Side-chain swaps in a minibinder against an MmcQ/YjbR family protein

The target was an MmcQ/YjbR family DNA-binding protein from Actinomycetes. Its site combined a patch of methionine and tryptophan side chains with several arginines, a few acidic residues, and a short helix leading into a serine-containing loop.

Target sequence: MINADDVRRIALSLPETAEKEAWNMPTFRVAGKMYITIPDDRTSFAVRCPRHERAELIAAEPEKFWVPPHEASSAWVRVRLAALEDLDELRDILVDSWRQAAPERLADALPGGGAPGDGAGTGKR

Starting minibinder, 66 residues long: NEAMIRFIRRILRVLQRRAQIYEDIVEASGGEDEEAERIAEQLFTMIQFYQFMLQQAEEELRRQQQ

Co-folded model of the target and the binder:
């Protein structure tokens, strides 16, 4: 079963990721820029996602992706852990957020590297 | 209780309005305004915290009424 500990483990395996507690929840940052939060309910996490792409993800898979009303102005999306199929899917979601936050000097630090924003046309990989 | 729920909702309204302002600044600057981005990140985590507190307070009220 995929859980919040899996999120933490995979995040900490990504280049220059550090964990920092903010407002009583774990956050993960690459070179100081936040790209994951794990809210206290521990059944979900949030990752960076442009608002337009977020709307498309939610429309396609509402059981997996959502945005609480108070978070709607943000460029973040919530992901339900129970709706994830496997750890490869989890990793793909986390890596996509990492790429959005990572400085350009890290663009080639992961296999299949690309500039931030290469998540255009995001979907299952 | 109901007083706690009203208090948290008021906080969330303030935070959401401020988050909209800073997200608009971040978007208008193309992400180049690093201070606005830090403030937007802080507001985001505060909103997540208070949304969880609201959920807990609403659940407790429902249990007391049953």
């Amino acid at each position: 079963m995929i859980n919040a500990d899996d999120v933490r483990r995979i995040a900490l395996s990504l280049p220059e990721t550090a964990e920092k507690e903010a407002w009583n929840m774990p956050t993960f940052r690459v070179a100081g820029k936040m790209y994951i939060t794990i809210p206290d309910d521990r059944t979900s996490f949030a990752v960076r996602c442009p608002r337009h792409e977020r709307a498309e993800l939610i429309a396609a898979e509402p059981e997996k992706f959502w945005v609480p009303p108070h978070e709607a102005s943000s460029a973040w999306v919530r992901v339900r852990l129970a709706a994830l199929e496997d750890l490869d899917e989890l990793r793909d979601i986390l890596v996509d957020s990492w790429r959005q936050a990572a400085p350009e000097r890290l663009a080639d630090a992961l296999p299949g590297g690309g500039a931030p924003g290469d998540g255009a046309g995001t979907g299952k990989r | 209780n109901e007083a706690m729920i009203r208090f948290i909702r008021r906080i969330l309204r303030v935070l959401q309005r401020r988050a909209q302002i800073y997200e608009d600044i971040v978007e208008a600057s193309g992400g180049e305004d690093e201070e606005a981005e830090r403030i937007a990140e802080q507001l985001f985590t505060m909103i997540q915290f208070y949304q969880f507190m609201l959920q807990q307070a609403e659940e407790e009220l429902r249990r007391q009424q049953q």

The binder met this site with two helices. All structures described here were predicted, and every change in binding was computed from them rather than measured. Each mutant was made from the working design, the best sequence up to that point, and compared with it.

The first mutant changed the binder's glutamate 23 to leucine and phenylalanine 44 to aspartate. Glu23, on the first helix, had rested against the target's Ser74, while Phe44, on the second, had nestled among its Thr37, Ala46, Glu71, Ser74 and Trp76. The calculation strongly disfavored the pair and yielded no reliable bound arrangement. Replacing an enclosed aromatic ring with a charge beside Glu71 was the likelier cause, though neither swap was tested alone.

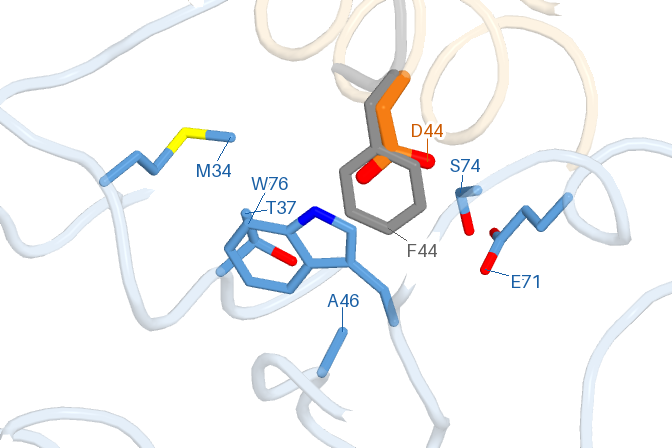
Phenylalanine 44 to aspartate, overlaid on the earlier pose, with the old side chain gray, the new one orange, and target residues including Thr37, Glu71 and Trp76 blue. Throughout, dashed lines are the polar contacts of just the one model drawn; only those that persist from model to model count as bonds in the text.

A single swap in the first helix took glutamine 16 to asparagine. Gln16 had hydrogen-bonded to the backbone of the target's Pro69 and leaned on His70. This mutant was favored and became the working design. Asn16 gave up Pro69 but hydrogen-bonded to His70, suggesting that an amide on a shorter stem fitted this surface better.

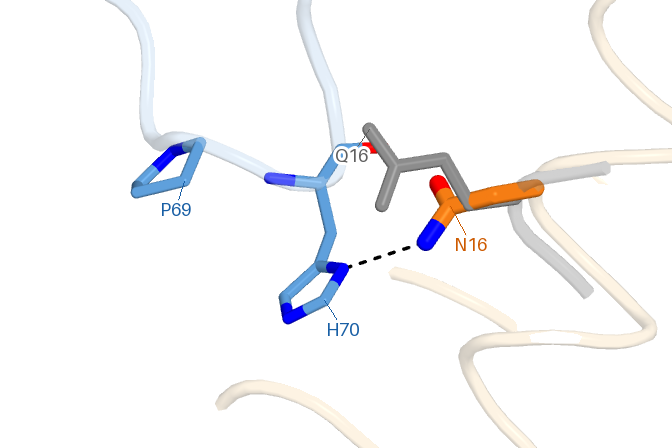
Glutamine 16 to asparagine, beside target Pro69 and His70.

Next came glutamine 20 to glutamate, threonine 45 to valine and glutamine 51 to glutamate. Gln20 had touched the target's Ser73, Thr45 its Ala22 and Met34, and Gln51 its Pro68, with hydrogen bonds to Glu71 and the His70 backbone. The calculation favored the combination, and all three swaps were carried forward. Glu20 only grazed Ser73, Val45 lay against the nonpolar Trp23 and Met34, and Glu51 formed a salt bridge with the target's Arg78 despite sitting near the like-charged Glu71. Either the bridge or the more hydrophobic packing could have helped.

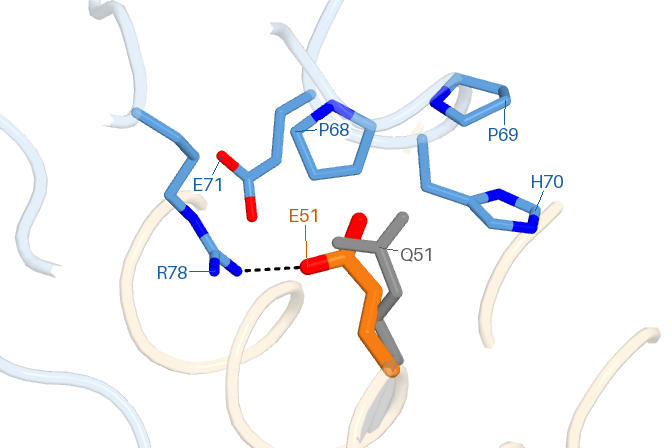
Glutamine 51 to glutamate, near target Pro68, His70, Glu71 and Arg78.

Another mutant combined leucine 12 to isoleucine, glutamate 20 to glutamine and isoleucine 47 to valine. Leu12 and Ile47 had both lain against the target's His70, and Glu20 had skimmed Ser73. It was disfavored and set aside. Ile12 and Val47 still reached His70, Gln20 met Ser73, and the binder's Val45 added contacts with target Ala22 and Met25, so the contacts did not explain the decline.

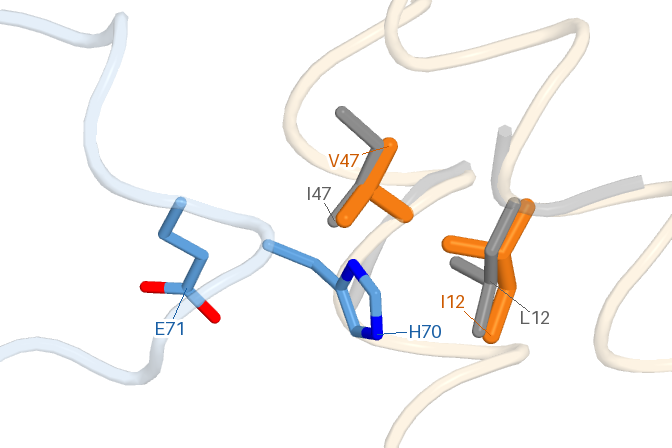
Isoleucine 47 to valine and leucine 12 to isoleucine, around target His70 and Glu71.

Glutamate 20 to aspartate was paired with glutamine 48 to arginine. Whereas Glu20 had hardly reached Ser73, Gln48 had touched the target's Met25 and hydrogen-bonded to Thr37 and Glu71. The pair was heavily disfavored by the calculation. Asp20 hydrogen-bonded to Ser73 and the new arginine formed a salt bridge with Glu71, but it also approached the target's Arg78, and the binder's Phe44 lost contact with Thr37, Ala46 and Trp76. Repulsion and crowding may have outweighed the added bonds.

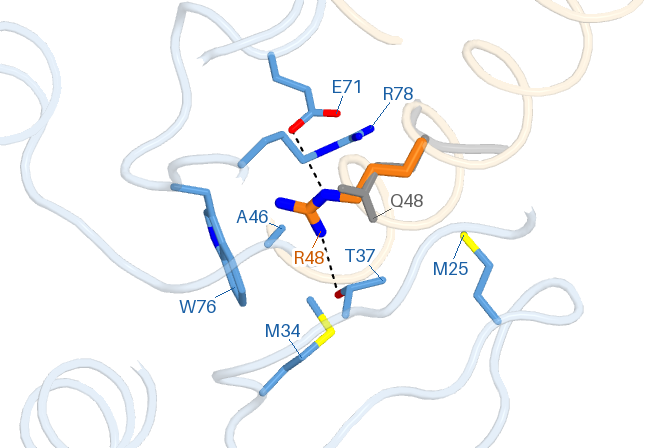
Glutamine 48 to arginine, among target Met25, Thr37, Glu71, Trp76 and Arg78.

In the second helix, glutamate 41 to glutamine was tried alone. Glu41 had formed salt bridges with the target's Arg29 and Arg48, while touching Met34 and hydrogen-bonding to its backbone. The calculation disfavored this swap by a wide margin. Gln41 kept the Met34 interactions and hydrogen-bonded to Arg48, but the salt bridges were gone, as were the binder's Asn16 bond to His70 and Glu37 contact with Lys33. Because the two side chains are nearly the same shape, the result pointed to the importance of charge.

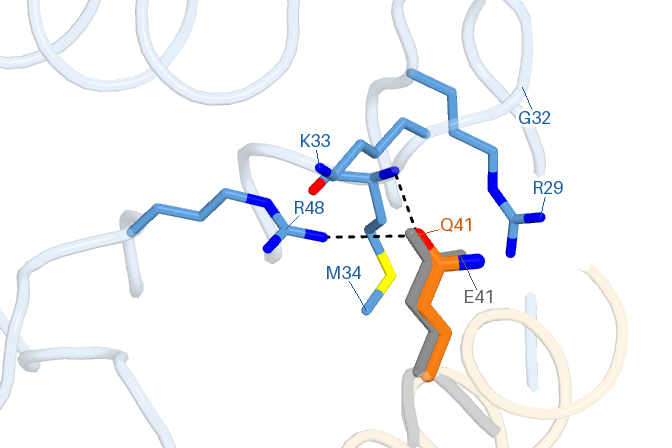
Glutamate 41 to glutamine, facing target Arg29, Met34 and Arg48.

The following mutant carried glutamate 37 to aspartate, valine 45 to alanine and glutamate 51 to glutamine. Glu37 had touched the target's Lys33 and paired with its Arg48, Val45 had covered Trp23 and Met34, and Glu51 had paired with Arg78. The set was strongly disfavored, and the binder could not be placed with confidence. Earlier designs had accommodated Gln51, so the shortened side chains probably contributed, although the effects could not be separated.

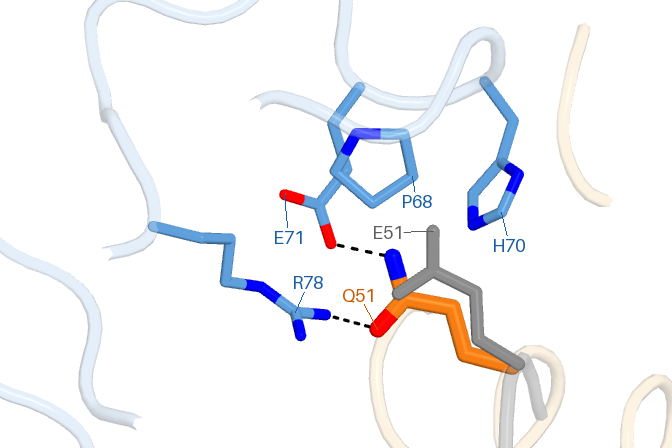
Glutamate 51 to glutamine, with target Pro68, His70, Glu71 and Arg78.

Two swaps in the first helix followed, leucine 12 to asparagine and glutamate 23 to serine. Leu12 had contacted the target's His70, and Glu23 its Ser73 and Ser74. The calculation sharply disfavored them. Asn12 stayed against His70 and Ser23 bonded to the Ser73 backbone, but the binder's Asn16 lost a hydrogen bond to His70. Weaker nonpolar packing or a less stable helix might have been responsible, since both new residues are poorer helix formers.

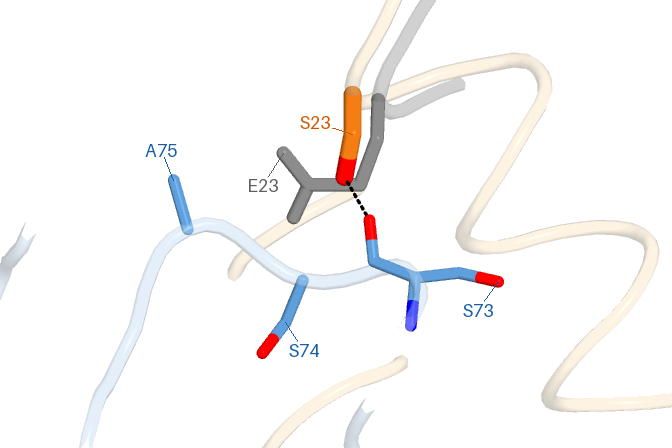
Glutamate 23 to serine, alongside target Ser73, Ser74 and Ala75.

Glutamine 48 to arginine was then tested by itself, again replacing the amide that touched the target's Met25 and bonded to Thr37 and Glu71. It was strongly disfavored by the calculation. The arginine once more paired with Glu71 while lying near Arg78, and the binder's Asn16 shifted from His70 to Ser73. Phe44 kept its contacts this time, so repulsion from Arg78, or simply a poor fit for the longer side chain, better accounted for both mutants.

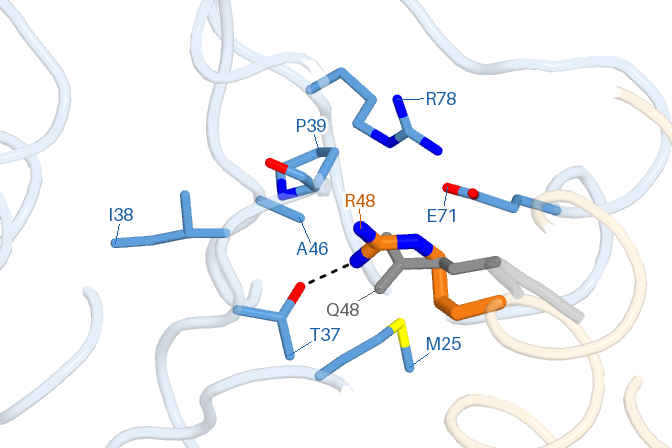
Glutamine 48 to arginine, near target Met25, Thr37, Pro39, Glu71 and Arg78.

Glutamate 20 to glycine came together with phenylalanine 52 to tyrosine. Glu20 had made only glancing contact with the target's Ser73, and Phe52 had rested on Asp40. Favored by the calculation, this mutant became the working design. Tyr52 reached the target's Asp41 as well as Asp40, Gly20 just brushed its Arg51 and Ser73, and the binder's Asn16 moved its hydrogen bonds from His70 to Ser73. A more polar ring may have suited the acidic loop, or glycine may have let the first helix settle differently; neither swap could be credited alone.

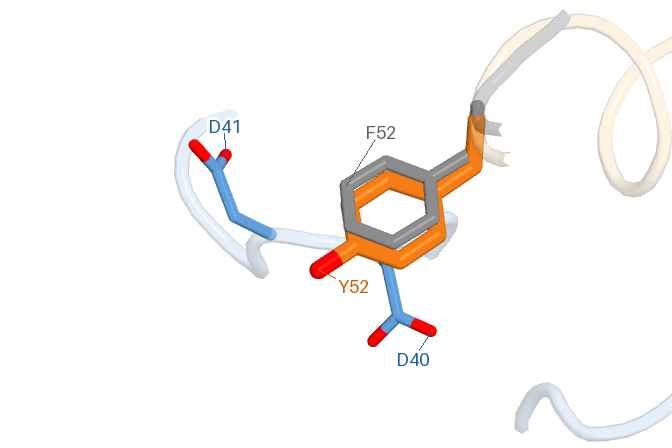
Phenylalanine 52 to tyrosine, against target Asp40 and Asp41.

Alanine 19 to threonine altered a first-helix residue that had scarcely reached the target's Ser73 and Ser74. The calculation was essentially indifferent, and alanine was retained. Thr19 made fuller contact with both serines, while the binder's Glu23 left the target's Arg51, met Ser74 and bonded to the Ala75 backbone. These gains and losses may have roughly cancelled.

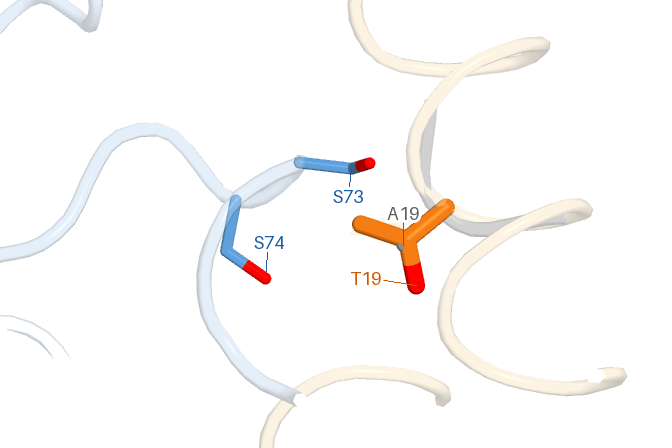
Alanine 19 to threonine, beside target Ser73 and Ser74.

One helical turn away, glutamate 23 to asparagine replaced a side chain that now lay against the target's Arg51 and Ala75. The swap was disfavored. Asn23 turned instead to Ser73, hydrogen-bonding to its side chain and backbone. Those bonds apparently did not repay the loss of a longer, acidic residue near the arginine.

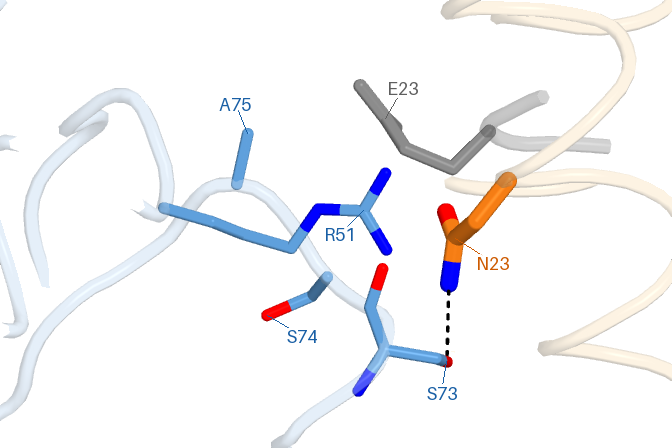
Glutamate 23 to asparagine, with target Arg51, Ser73, Ser74 and Ala75.

Glutamate 41 to leucine revisited the residue that bridged the target's Arg29 and Arg48 and bonded to the Met34 backbone. The calculation heavily disfavored it. Leu41 touched Met34 and Trp76 but could make none of the polar interactions, and the binder's Asn16 lost some of its bonding to Ser73. Taken with the glutamine result, this suggested that neither a neutral amide nor hydrophobic packing could stand in for the negative charge.

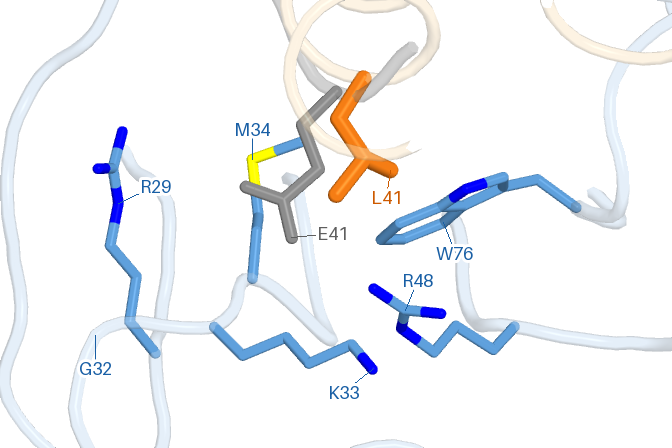
Glutamate 41 to leucine, among target Arg29, Met34, Arg48 and Trp76.

A further mutant joined aspartate 24 to glutamate, isoleucine 47 to leucine and glutamate 51 to arginine. Asp24 had formed a salt bridge with the target's Arg51, Ile47 had touched His70, and Glu51 had paired with Arg78 beside Glu71. The combination was disfavored by a large margin. Glu24 found no lasting partner, Leu47 drew back from His70, and the new arginine lay on Pro68, close to the positive Arg78. Each swap weakened an interaction, so any of them could have contributed.

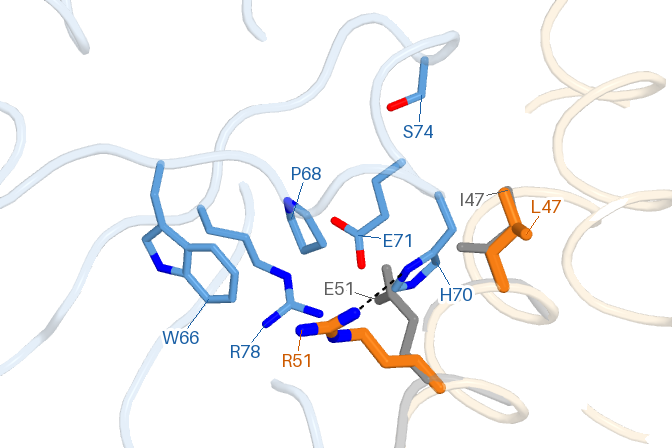
Glutamate 51 to arginine and isoleucine 47 to leucine, near target Pro68, His70, Glu71 and Arg78.

Glutamate 51 to lysine changed only the residue lying by the target's Glu71 and Arg78. This mutant was strongly disfavored by the calculation, with no dependable complex from which to read contacts. Lysine might in principle have paired with Glu71, but the result implied that Arg78 was the more influential neighbor, consistent with the other mutants at this position.

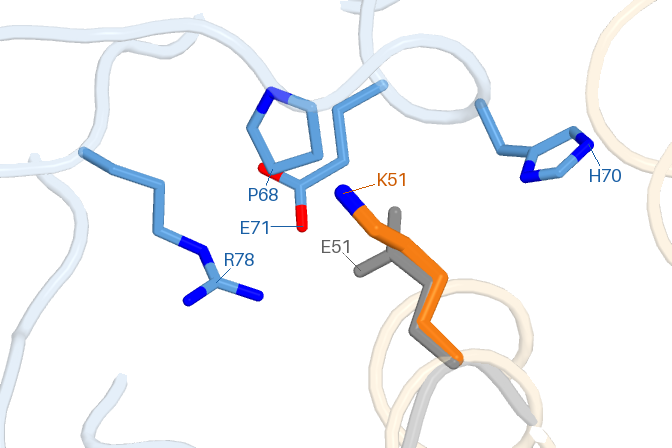
Glutamate 51 to lysine, overlaid on the earlier pose, with target Pro68, His70, Glu71 and Arg78.

Asparagine 16 to histidine was combined with glutamate 37 to tyrosine and glutamine 48 to aspartate. Asn16 had touched the target's His70 and bonded to Ser73, Glu37 had engaged its Lys33 and Arg48, and Gln48 had bonded to Thr37 beside Met25 and Pro39. The calculation severely disfavored the mutant and left its placement uncertain. Polar contacts on both helices were probably disturbed, but no single swap could be blamed.

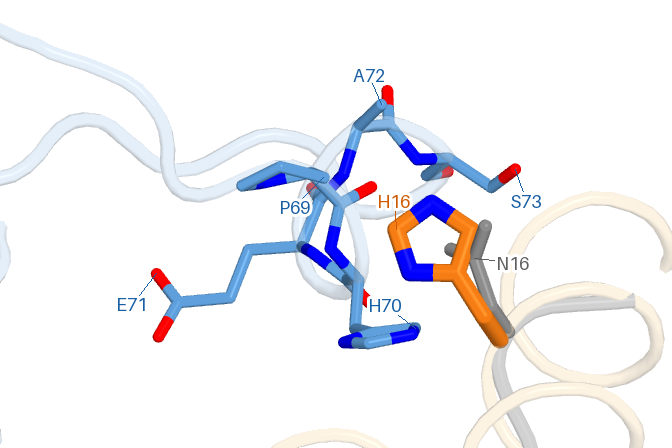
Asparagine 16 to histidine, overlaid on the earlier pose, beside target Pro69, His70 and Ser73.

The best design overall therefore carried glutamine 16 to asparagine, glutamine 20 to glycine (by way of glutamate), threonine 45 to valine, glutamine 51 to glutamate and phenylalanine 52 to tyrosine. It was strongly favored over the starting binder, and its interface was predicted with confidence.

Final sequence: NEAMIRFIRRILRVLNRRAGIYEDIVEASGGEDEEAERIAEQLFVMIQFYEYMLQQAEEELRRQQQ

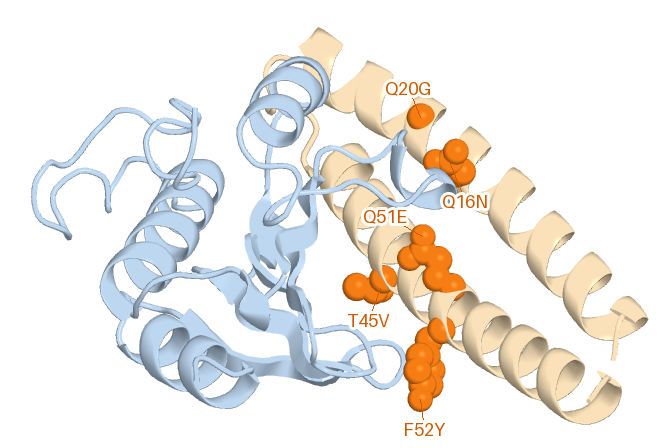
The whole final complex, with the target pale blue, the binder pale orange, and side chains that differ from the start as orange spheres.

Against this target, the predictions favored a nonpolar center bordered by acidic side chains. In the center, the binder's aromatic Phe44 sat against the target's Thr37, Ala46 and Trp76, while Val45, Met46 and Phe49 covered Trp23, and Leu12 and Ile47 lay against His70. Around it, the clearest preferences were for glutamate at binder position 41, facing the target's Arg29 and Arg48, and at position 51, facing Arg78. Glutamate was also preferred to asparagine at position 23, near the target's Arg51. The binder's Asp24 and Glu27 paired with that arginine, and its Glu37 with the target's Arg48, although their separate worth was not tested.

The predictions also favored neutral amides, with asparagine at binder position 16 beside His70 and Ser73, and glutamine at position 48 bonding to Thr37. Gly20 and Tyr52 were supported only as a pair. The changes to avoid were a neutral residue at position 41, a positive one at 48 or 51, and probably a charge in place of Phe44. Added hydrogen bonds or salt bridges did not by themselves improve predicted binding, particularly when they displaced existing contacts or brought like charges together.